Substitutions in a nanobody directed against a DUF1801 protein

The target was a DUF1801 domain-containing protein from Mucilaginibacter, possibly a single domain of it, and the binder was a 121-residue nanobody.

Target sequence: MQELDLFYLQLEEPNKSSLSTLRQHILAFDSHVTEAWKFNMPFFFYKGNRFCYFKVGRKLGTPYLGFNDGKWIDHPELVFEERSRIKIFMVDPNRELPVETINSILKAAIAIYD

Starting nanobody: EVQLVESGGGLVQAGGFLRLSCELRGSTSSLKIMAWFRQAPGKEREFVAGMKTITFYAEFVKGRFTISRDNAKSTVYLQMSSLKPEDTAIYFCARSSRLGDVDLPEEYEYWGRGTQVTVSS

Here is the predicted structure of the unmutated complex.
């Protein structure tokens, strides 16, 4: 709980504003979405299923939204890169959040748990 | 067919020591990215330590555990010291061939059956 808030407070701009906004957006997307600090990163849950998380890449500092069960989520904007199960969506913190795209991703992601 | 076989678990008193071993068996001898996770009753499986070119540890380890490997024996180890009752769990060895978020269980393709560690007070 306290570590979760600290994660966002310690971010440097532009990541701080970008991820803080996206955090609230994800929480507001559906009433069954909750958050918790897990694996030293902020996780989101849908109906008790741990479904996505934020990570900031160490080398480039570029944030991404990871989807734990990405293998079963069919969406053109989610990519494996080198992973076998998790898919990611890269967030550009220097541009407006692509809310329409993010909503379509979230809709596809939570659907696998319904 | 890749198989991970853990050993070295048991009952130990608080403050004690254990060394867990995980042997990779099957058609491949390459360890790649190896990790230890643990799961206490009623809890989610959590990351303990991982290794590719460098080592990674969960914060709760606080220098008490050391992950290492012996490539000739296709074996990874978890040297555990200063054990606490809170360390009581089933410890699982895991392997991934791909770079990812090393502390997430979803990144690992192969899992051992686990070895029980019980730390009495």
């Amino acid at each position: 709980m306290q570590e979760l808030d600290l994660f966002y407070l310690q971010l440097e701009e532009p990541n701080k504003s970008s991820l803080s906004t996206l955090r609230q957006h994800i929480l507001a997307f559906d009433s069954h979405v909750t958050e918790a600090w897990k694996f030293n990163m902020p996780f989101f849950f849908y109906k008790g299923n741990r479904f996505c998380y934020f990570k900031v890449g160490r080398k480039l500092g570029t944030p991404y939204l990871g989807f734990n069960d990405g293998k079963w989520i069919d969406h053109p904007e989610l990519v494996f890169e080198e992973r076998s199960r998790i898919k990611i969506f890269m967030v550009d913190p220097n541009r407006e959040l692509p809310v329409e795209t993010i909503n379509s991703i979230l809709k596809a992601a939570i659907a696998i748990y319904d | 067919e890749v198989q991970l076989v853990e050993s070295g678990g048991g009952l130990v008193q608080a403050g004690g020591f254990l060394r867990l071993s995980c042997e990779l068996r099957g058609s491949t001898s390459s360890l790649k990215i190896m990790a230890w996770f643990r799961q206490a009753p009623g809890k989610e499986r959590e990351f303990v330590a991982g290794m590719k070119t460098i080592t990674f540890y969960a914060e709760f380890v606080k220098g008490r555990f050391t992950i290492s490997r012996d490539n000739a024996k296709s074996t990874v180890y978890l040297q555990m010291s200063s054990l606490k009752p809170e360390d009581t769990a089933i410890y699982f060895c895991a392997r991934s061939s791909r770079l990812g978020d090393v502390d997430l269980p979803e990144e690992y393709e192969y899992w051992g059956r686990g070895t029980q560690v019980t730390v009495s007070s």

Each chain is numbered sequentially, without an antibody numbering scheme. The target site combined a hydrophobic patch (F39, M41, F43, Y53 and I86), basic residues including R50, K55 and K71, and a polar loop running from E81 to R85. The nanobody met it mainly through CDR3, where all the substitutions lay unless otherwise stated.

The structures and changes in binding described here were all computed, and none was measured. Each mutant was built from, and compared with, the best design up to that point, called the baseline.

1. The substitutions were K52->H/R98->P/E107->D, and the predicted effect was a far looser hold on the target. No reliable bound structure emerged. In the baseline, binder K52 in CDR2 had no lasting contact, R98 lay against target E82 and R83, and E107 formed a salt bridge with target R83. Proline restricts the backbone and aspartate shortens an acid's reach, but no single substitution could be blamed.

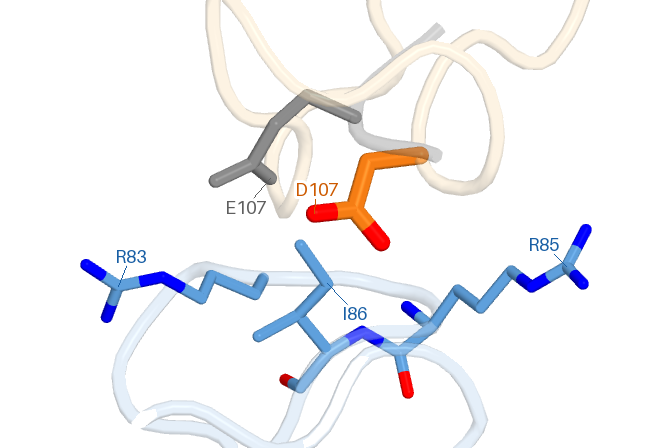
E107->D near target R83, R85 and I86, with the mutant laid onto the earlier pose, the old side chain gray, the new one orange and target residues blue. The close-ups each come from a single predicted structure, whose polar contacts are dashed; a bond that most other predictions lack is treated as absent in the text.

2. If tested, D101->E would be expected to come out ahead of the baseline. Glutamate kept the aspartate's hydrogen bonds to target Y53 and Y64 and its salt bridge with R83, while adding a bridge to K55 and packing against R83 and I86. The extra methylene probably brought more of this basic region within reach, although binder E107 gave up its own bridge to R83. The mutant became the baseline.

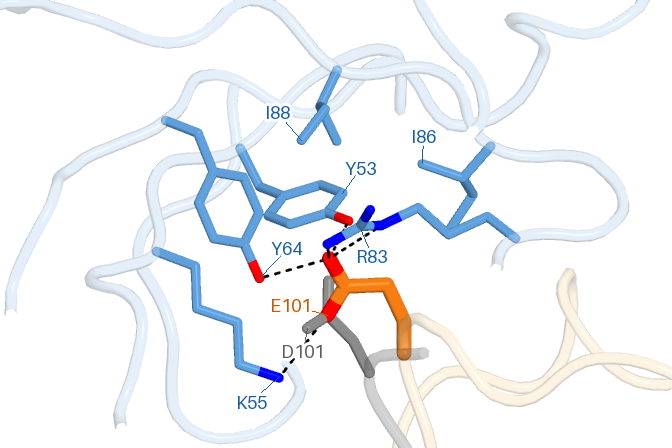
D101->E with target Y53, K55, Y64, R83 and I86.

3. For L104->F, predicted binding worsened greatly. The leucine had rested against the whole hydrophobic patch of the target, and the mutant could not be placed on the target with any certainty. Phenylalanine is chemically reasonable for such a surface, and there were no new contacts to show why it fared badly in this version of the loop.

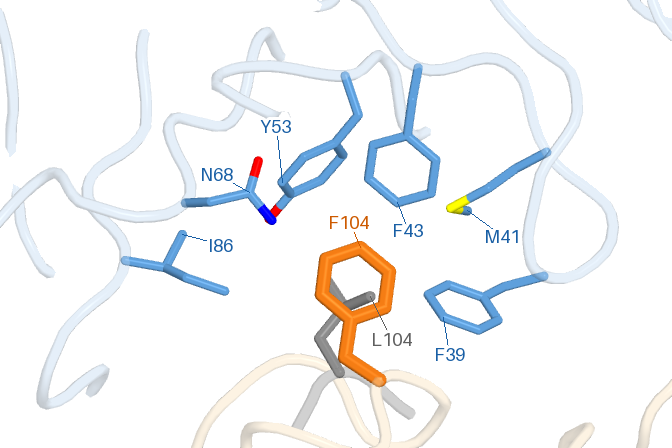
L104->F with target F39, M41, F43, Y53 and I86.

4. The change R98->G/G100->K/L104->F gave a tighter predicted hold. Binder G98 exchanged the arginine's contacts for backbone hydrogen bonds to target S84. K100, replacing a glycine that had only grazed the target, formed a salt bridge with E81 and lay against R83. F104 covered the same patch as the leucine, while binder E101 lost its hydrogen bonds to the target tyrosines. Since L104->F alone had been damaging, one or both of the other substitutions apparently accommodated the ring, but the gain could not be apportioned. All three entered the baseline.

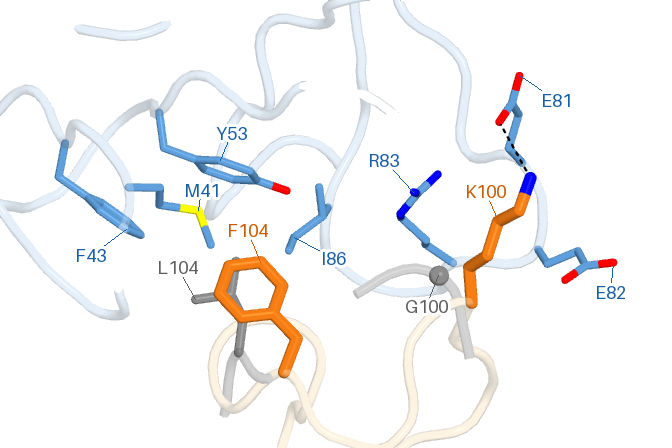
L104->F and G100->K with target M41, F43, Y53, E81, E82 and R83.

5. In a test, E59->D should come out about level with the baseline. Neither acid at this CDR2 position made a persistent target contact, so side-chain length probably mattered little. A salt bridge appeared between binder K52 and target E82 without evident benefit, and the baseline was kept.

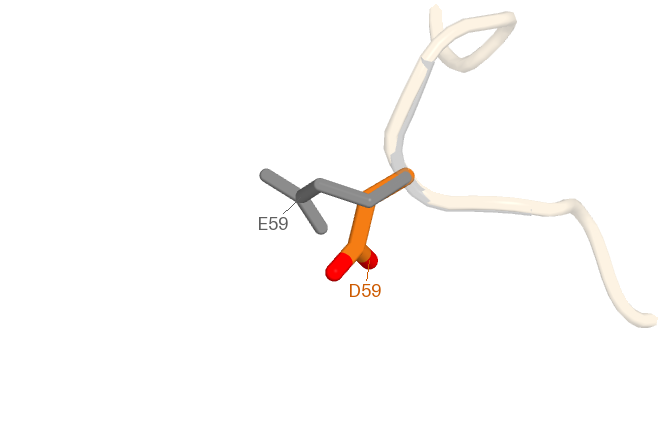
E59->D, with the old binder laid onto the new pose and no target residue close enough to draw.

6. With G98->Y, modelled binding deteriorated sharply. Tyrosine packed against target R83 and kept a hydrogen bond to S84, but the backbone-to-backbone bond with S84 disappeared. Binder E106 also lost its salt bridge and backbone hydrogen bond to target R85. In the remodelled loop, a bulky side chain seemed to hinder the close approach that glycine allowed. G98 was retained.

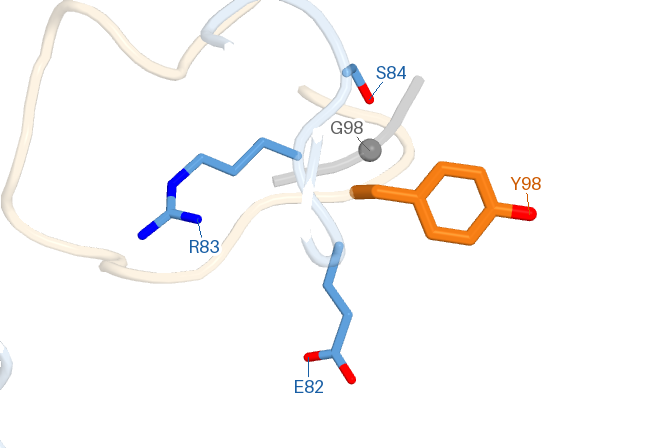
G98->Y with target E82, R83 and S84.

7. The substitution was L99->K, and the computed hold became much looser. Both residues bonded to target E82 through the backbone, and the lysine formed no salt bridge despite that acidic neighbor. Binder G98 lost its hydrogen bonds to target S84, and K100 its bridge to E81. This suggested that side chain 99 acted indirectly, by setting the shape of the loop. Lysine was not adopted.

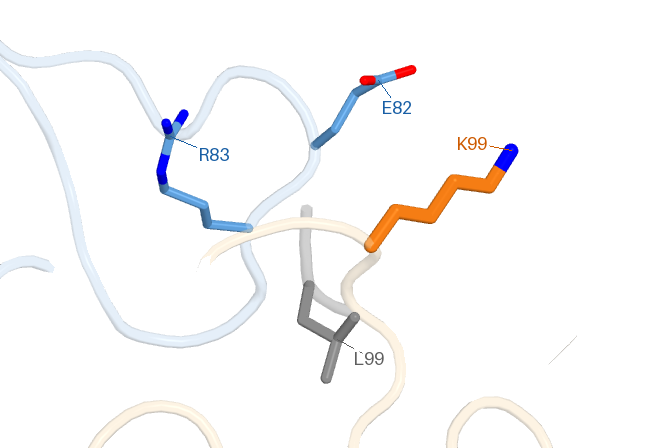
L99->K with target E82 and R83.

8. Were E101->D/F104->L/E109->D tested, it would be expected to fall far behind the baseline. Binder D101 still paired with target K55 and also reached R83 and Y64. However, L104 lacked the phenylalanine's contact with target I86, and D109 kept a hydrogen bond to S84 but lost the salt bridge with K71. Binder E44 and E106 also left target F39. Shorter side chains may have covered the site less well, though their effects could not be separated. The baseline stood.

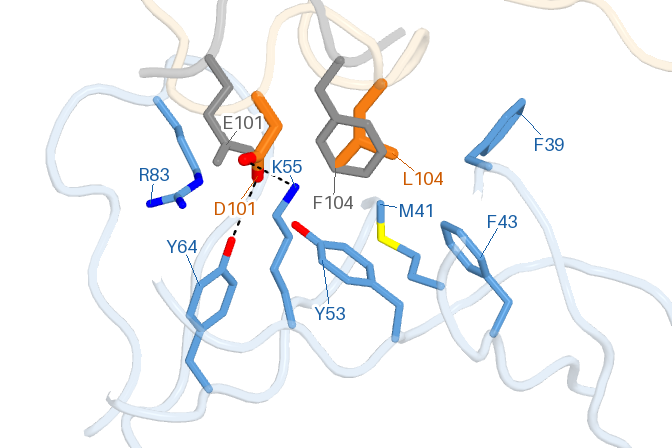
F104->L and E101->D with target F39, M41, F43, Y53, K55 and R83.

9. For L99->V, predicted binding improved. The backbone hydrogen bond to target E82 remained, binder K52 gained a salt bridge with E82, and binder E109 lost its hydrogen bond to target S84. The same K52 bridge had appeared in mutants 5 and 8 without an improvement, so it was a weak explanation. Valine, compact and branched at its beta carbon, may instead have steadied the backbone. It was carried into the baseline.

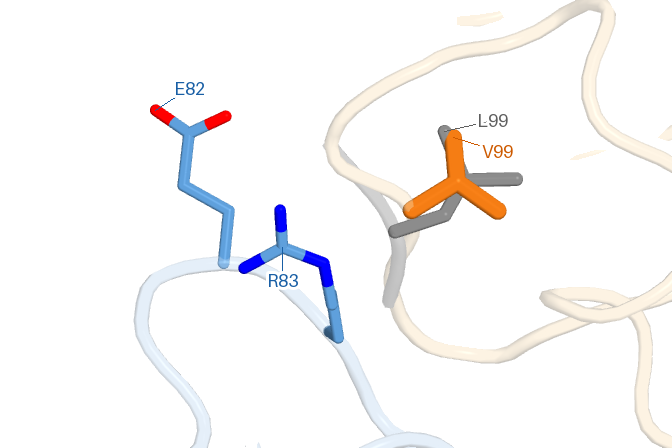
L99->V with target E82 and R83.

10. The change V99->H/K100->N/P105->L loosened the predicted hold severely, leaving no dependable model of the complex. It enlarged residue 99, removed the charge that had paired with target E81, and replaced the rigid proline lying against target F39. Any of these could have unsettled the loop, and none was kept.

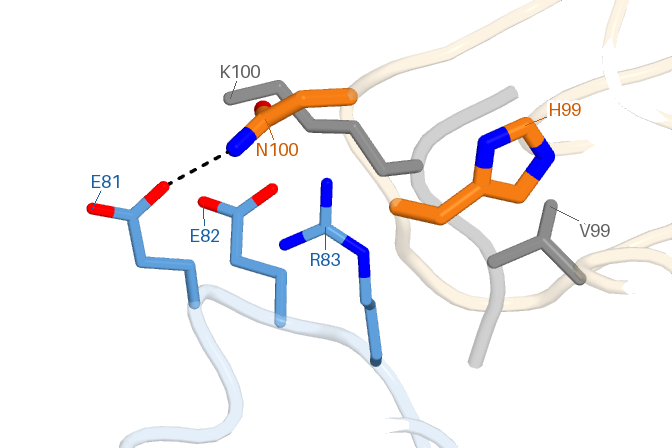
K100->N and V99->H with target E81, E82 and R83.

11. If tested, S97->T/Y108->Q/E109->Y should finish far behind the baseline. The mutant had no well-defined binding position. Binder S97 and Y108 had only brushed target S84 and R85, respectively, whereas E109 had formed a salt bridge with K71. Losing that charge was one possible cause, and altered support for the loop was another. The baseline was unchanged.

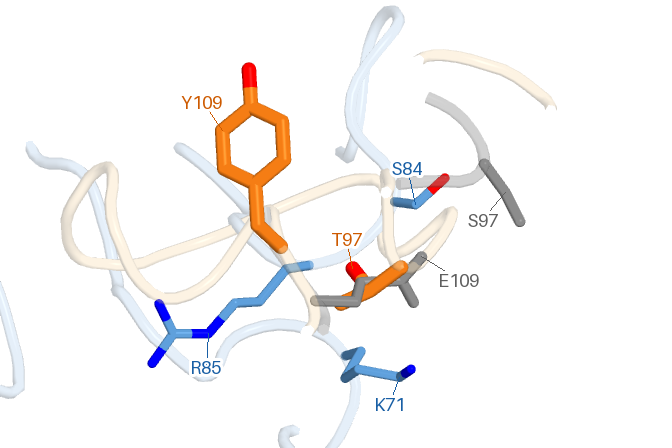
E109->Y and S97->T near target K71, S84 and R85, with the mutant laid onto the earlier pose.

12. With K52->L/G98->V/E107->I, computed binding worsened greatly, and again no trustworthy complex emerged. Hydrophobic residues could not replace the baseline's salt bridges from binder K52 to target E82 and from binder E107 to target R83. Valine may also have crowded the backbone contact with target S84. The individual costs remained unknown, and the mutant was set aside.

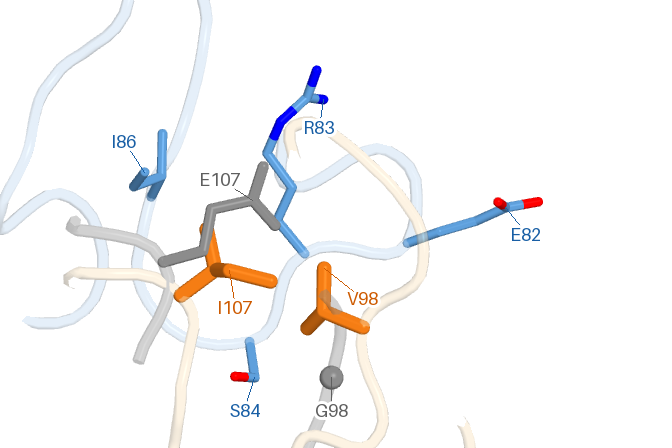
G98->V and E107->I with target E82, R83, S84 and I86.

13. The substitution was E107->N, and the predicted hold was far looser. Glutamate had packed against target R83 and I86 and paired with the arginine's charge, whereas the shorter, neutral asparagine hardly reached either. Binder E101 switched its salt bridge from target K55 to R83, and E106 lost its bonds to R85. Charge, length or both appeared to matter, and E107 stayed.

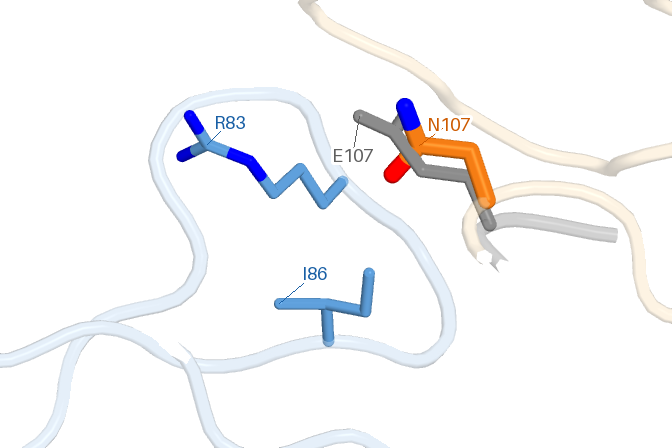
E107->N with target R83 and I86.

14. A test of S97->V/G98->S/F104->H would be expected to put it far behind the baseline. Binder V97 remained marginal to the interface, and S98 preserved the hydrogen bonds to target S84 while adding one to the backbone of E82. H104, however, packed only against target M41. A smaller, polar ring on the hydrophobic patch was the likeliest cause, although it was not isolated. The baseline was retained.

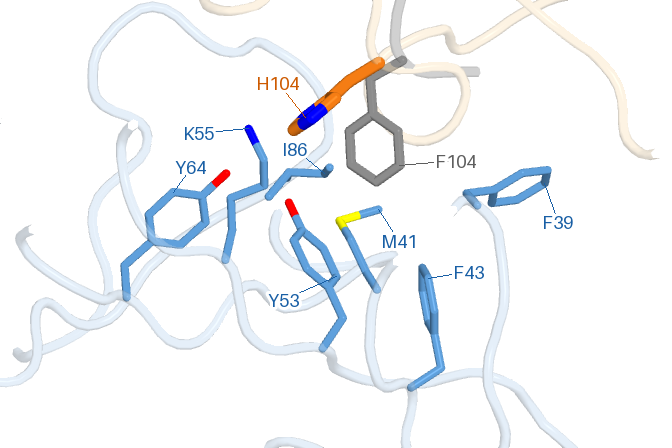
F104->H with target F39, M41, F43, Y53 and I86.

15. For V99->F, modelled binding fell steeply. The backbone bond to target E82 survived, and the ring added no packing against the target. Binder K52 lost its salt bridge with E82, while K100 gained one. These shifts hardly explained so large a loss, but the result fitted a preference for a compact aliphatic residue. V99 was kept.

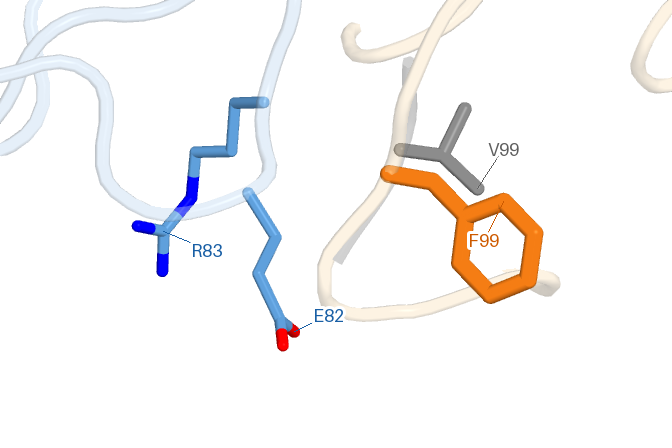
V99->F with target E82 and R83.

16. The change E107->Q made the predicted hold looser. Glutamine preserved the packing against target R83 and I86 but could not form the salt bridge, and binder E101 again switched from target K55 to R83. The loss was milder than with asparagine, suggesting that length and negative charge each contributed. Glutamate remained in the baseline.

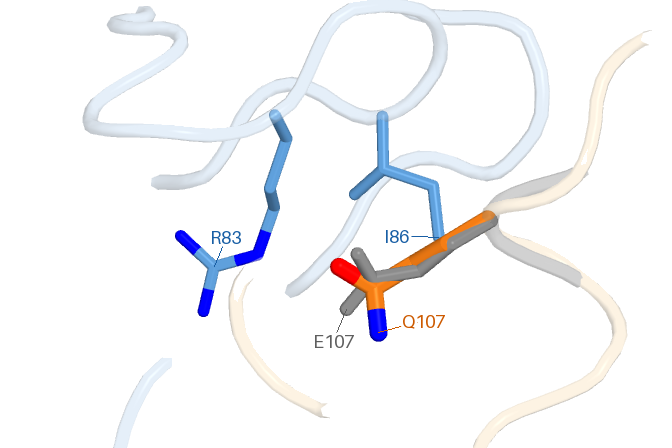
E107->Q with target R83 and I86.

17. If tested, F104->Y should trail the baseline by a wide margin. Tyrosine packed against the same target residues as phenylalanine, so the contacts did not account for the result. Its hydroxyl gained no hydrogen bond to the target and may have been costly to bury in the hydrophobic patch. F104 was retained.

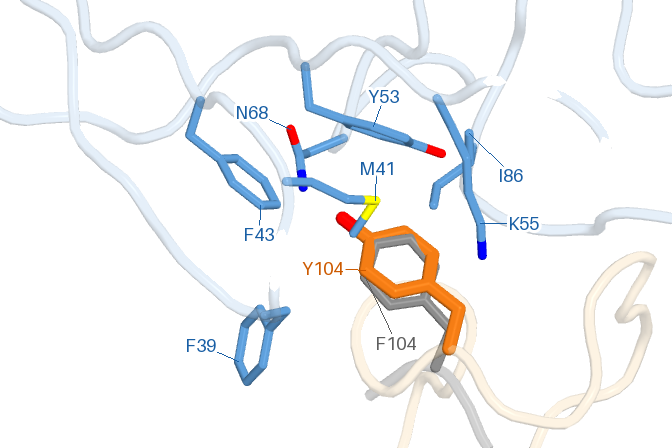
F104->Y with target F39, M41, F43, Y53 and I86.

18. With P105->T, predicted binding worsened. Proline had lain against target F39, which threonine scarcely touched. Binder F104 also lost its packing against target F39 and I86, and E106 its backbone hydrogen bond to R85. The proline ring probably both supplied a contact and held its neighbors in position, and it was kept.

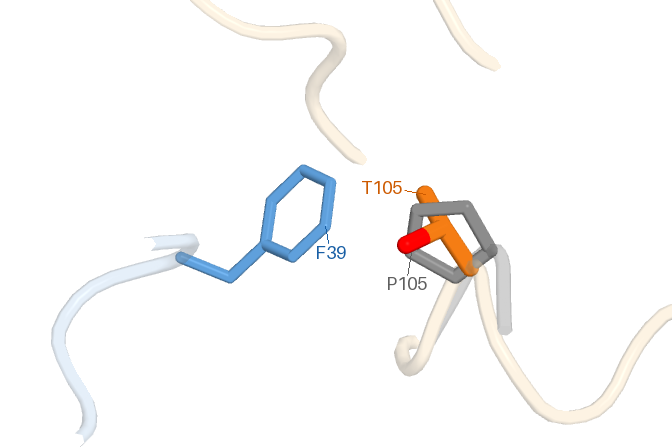
P105->T with target F39.

The best design overall was mutant 9, which carried R98->G/L99->V/G100->K/D101->E/L104->F. It was predicted to bind far better than the starting nanobody, and its interface was modelled with confidence.

Final nanobody: EVQLVESGGGLVQAGGFLRLSCELRGSTSSLKIMAWFRQAPGKEREFVAGMKTITFYAEFVKGRFTISRDNAKSTVYLQMSSLKPEDTAIYFCARSSGVKEVDFPEEYEYWGRGTQVTVSS

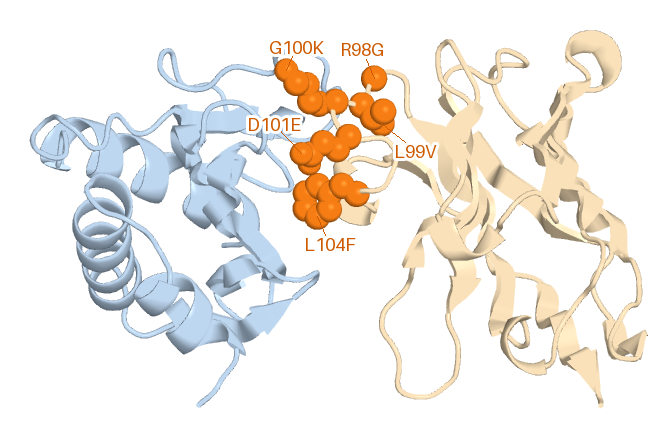
The whole final complex, with the target pale blue, the binder pale orange and the side chains that differ from the start shown as orange spheres.

For this target, the predictions favored a nonpolar center surrounded by matched charges. Binder F104 covered the hydrophobic patch, with P105 and framework E44 against target F39. Glutamates met the target's basic residues: E101 paired with K55, E106 with R50 and R85, E107 with R83, and E109 with K71. Single substitutions supported this choice at 101 and 107, while the evidence at 106 and 109 rested mainly on contacts. Binder K100 and K52 complemented target E81 and E82, and G98 and V99 bonded to the target loop through the backbone.

The predictions argued against a bulky residue at 98 in the final loop, a long charged or aromatic one at 99, a polar ring at 104, loss of proline at 105, and a neutral or shorter side chain at 107. They favored phenylalanine at 104 only in the company of G98 and K100, so these positions were best chosen together.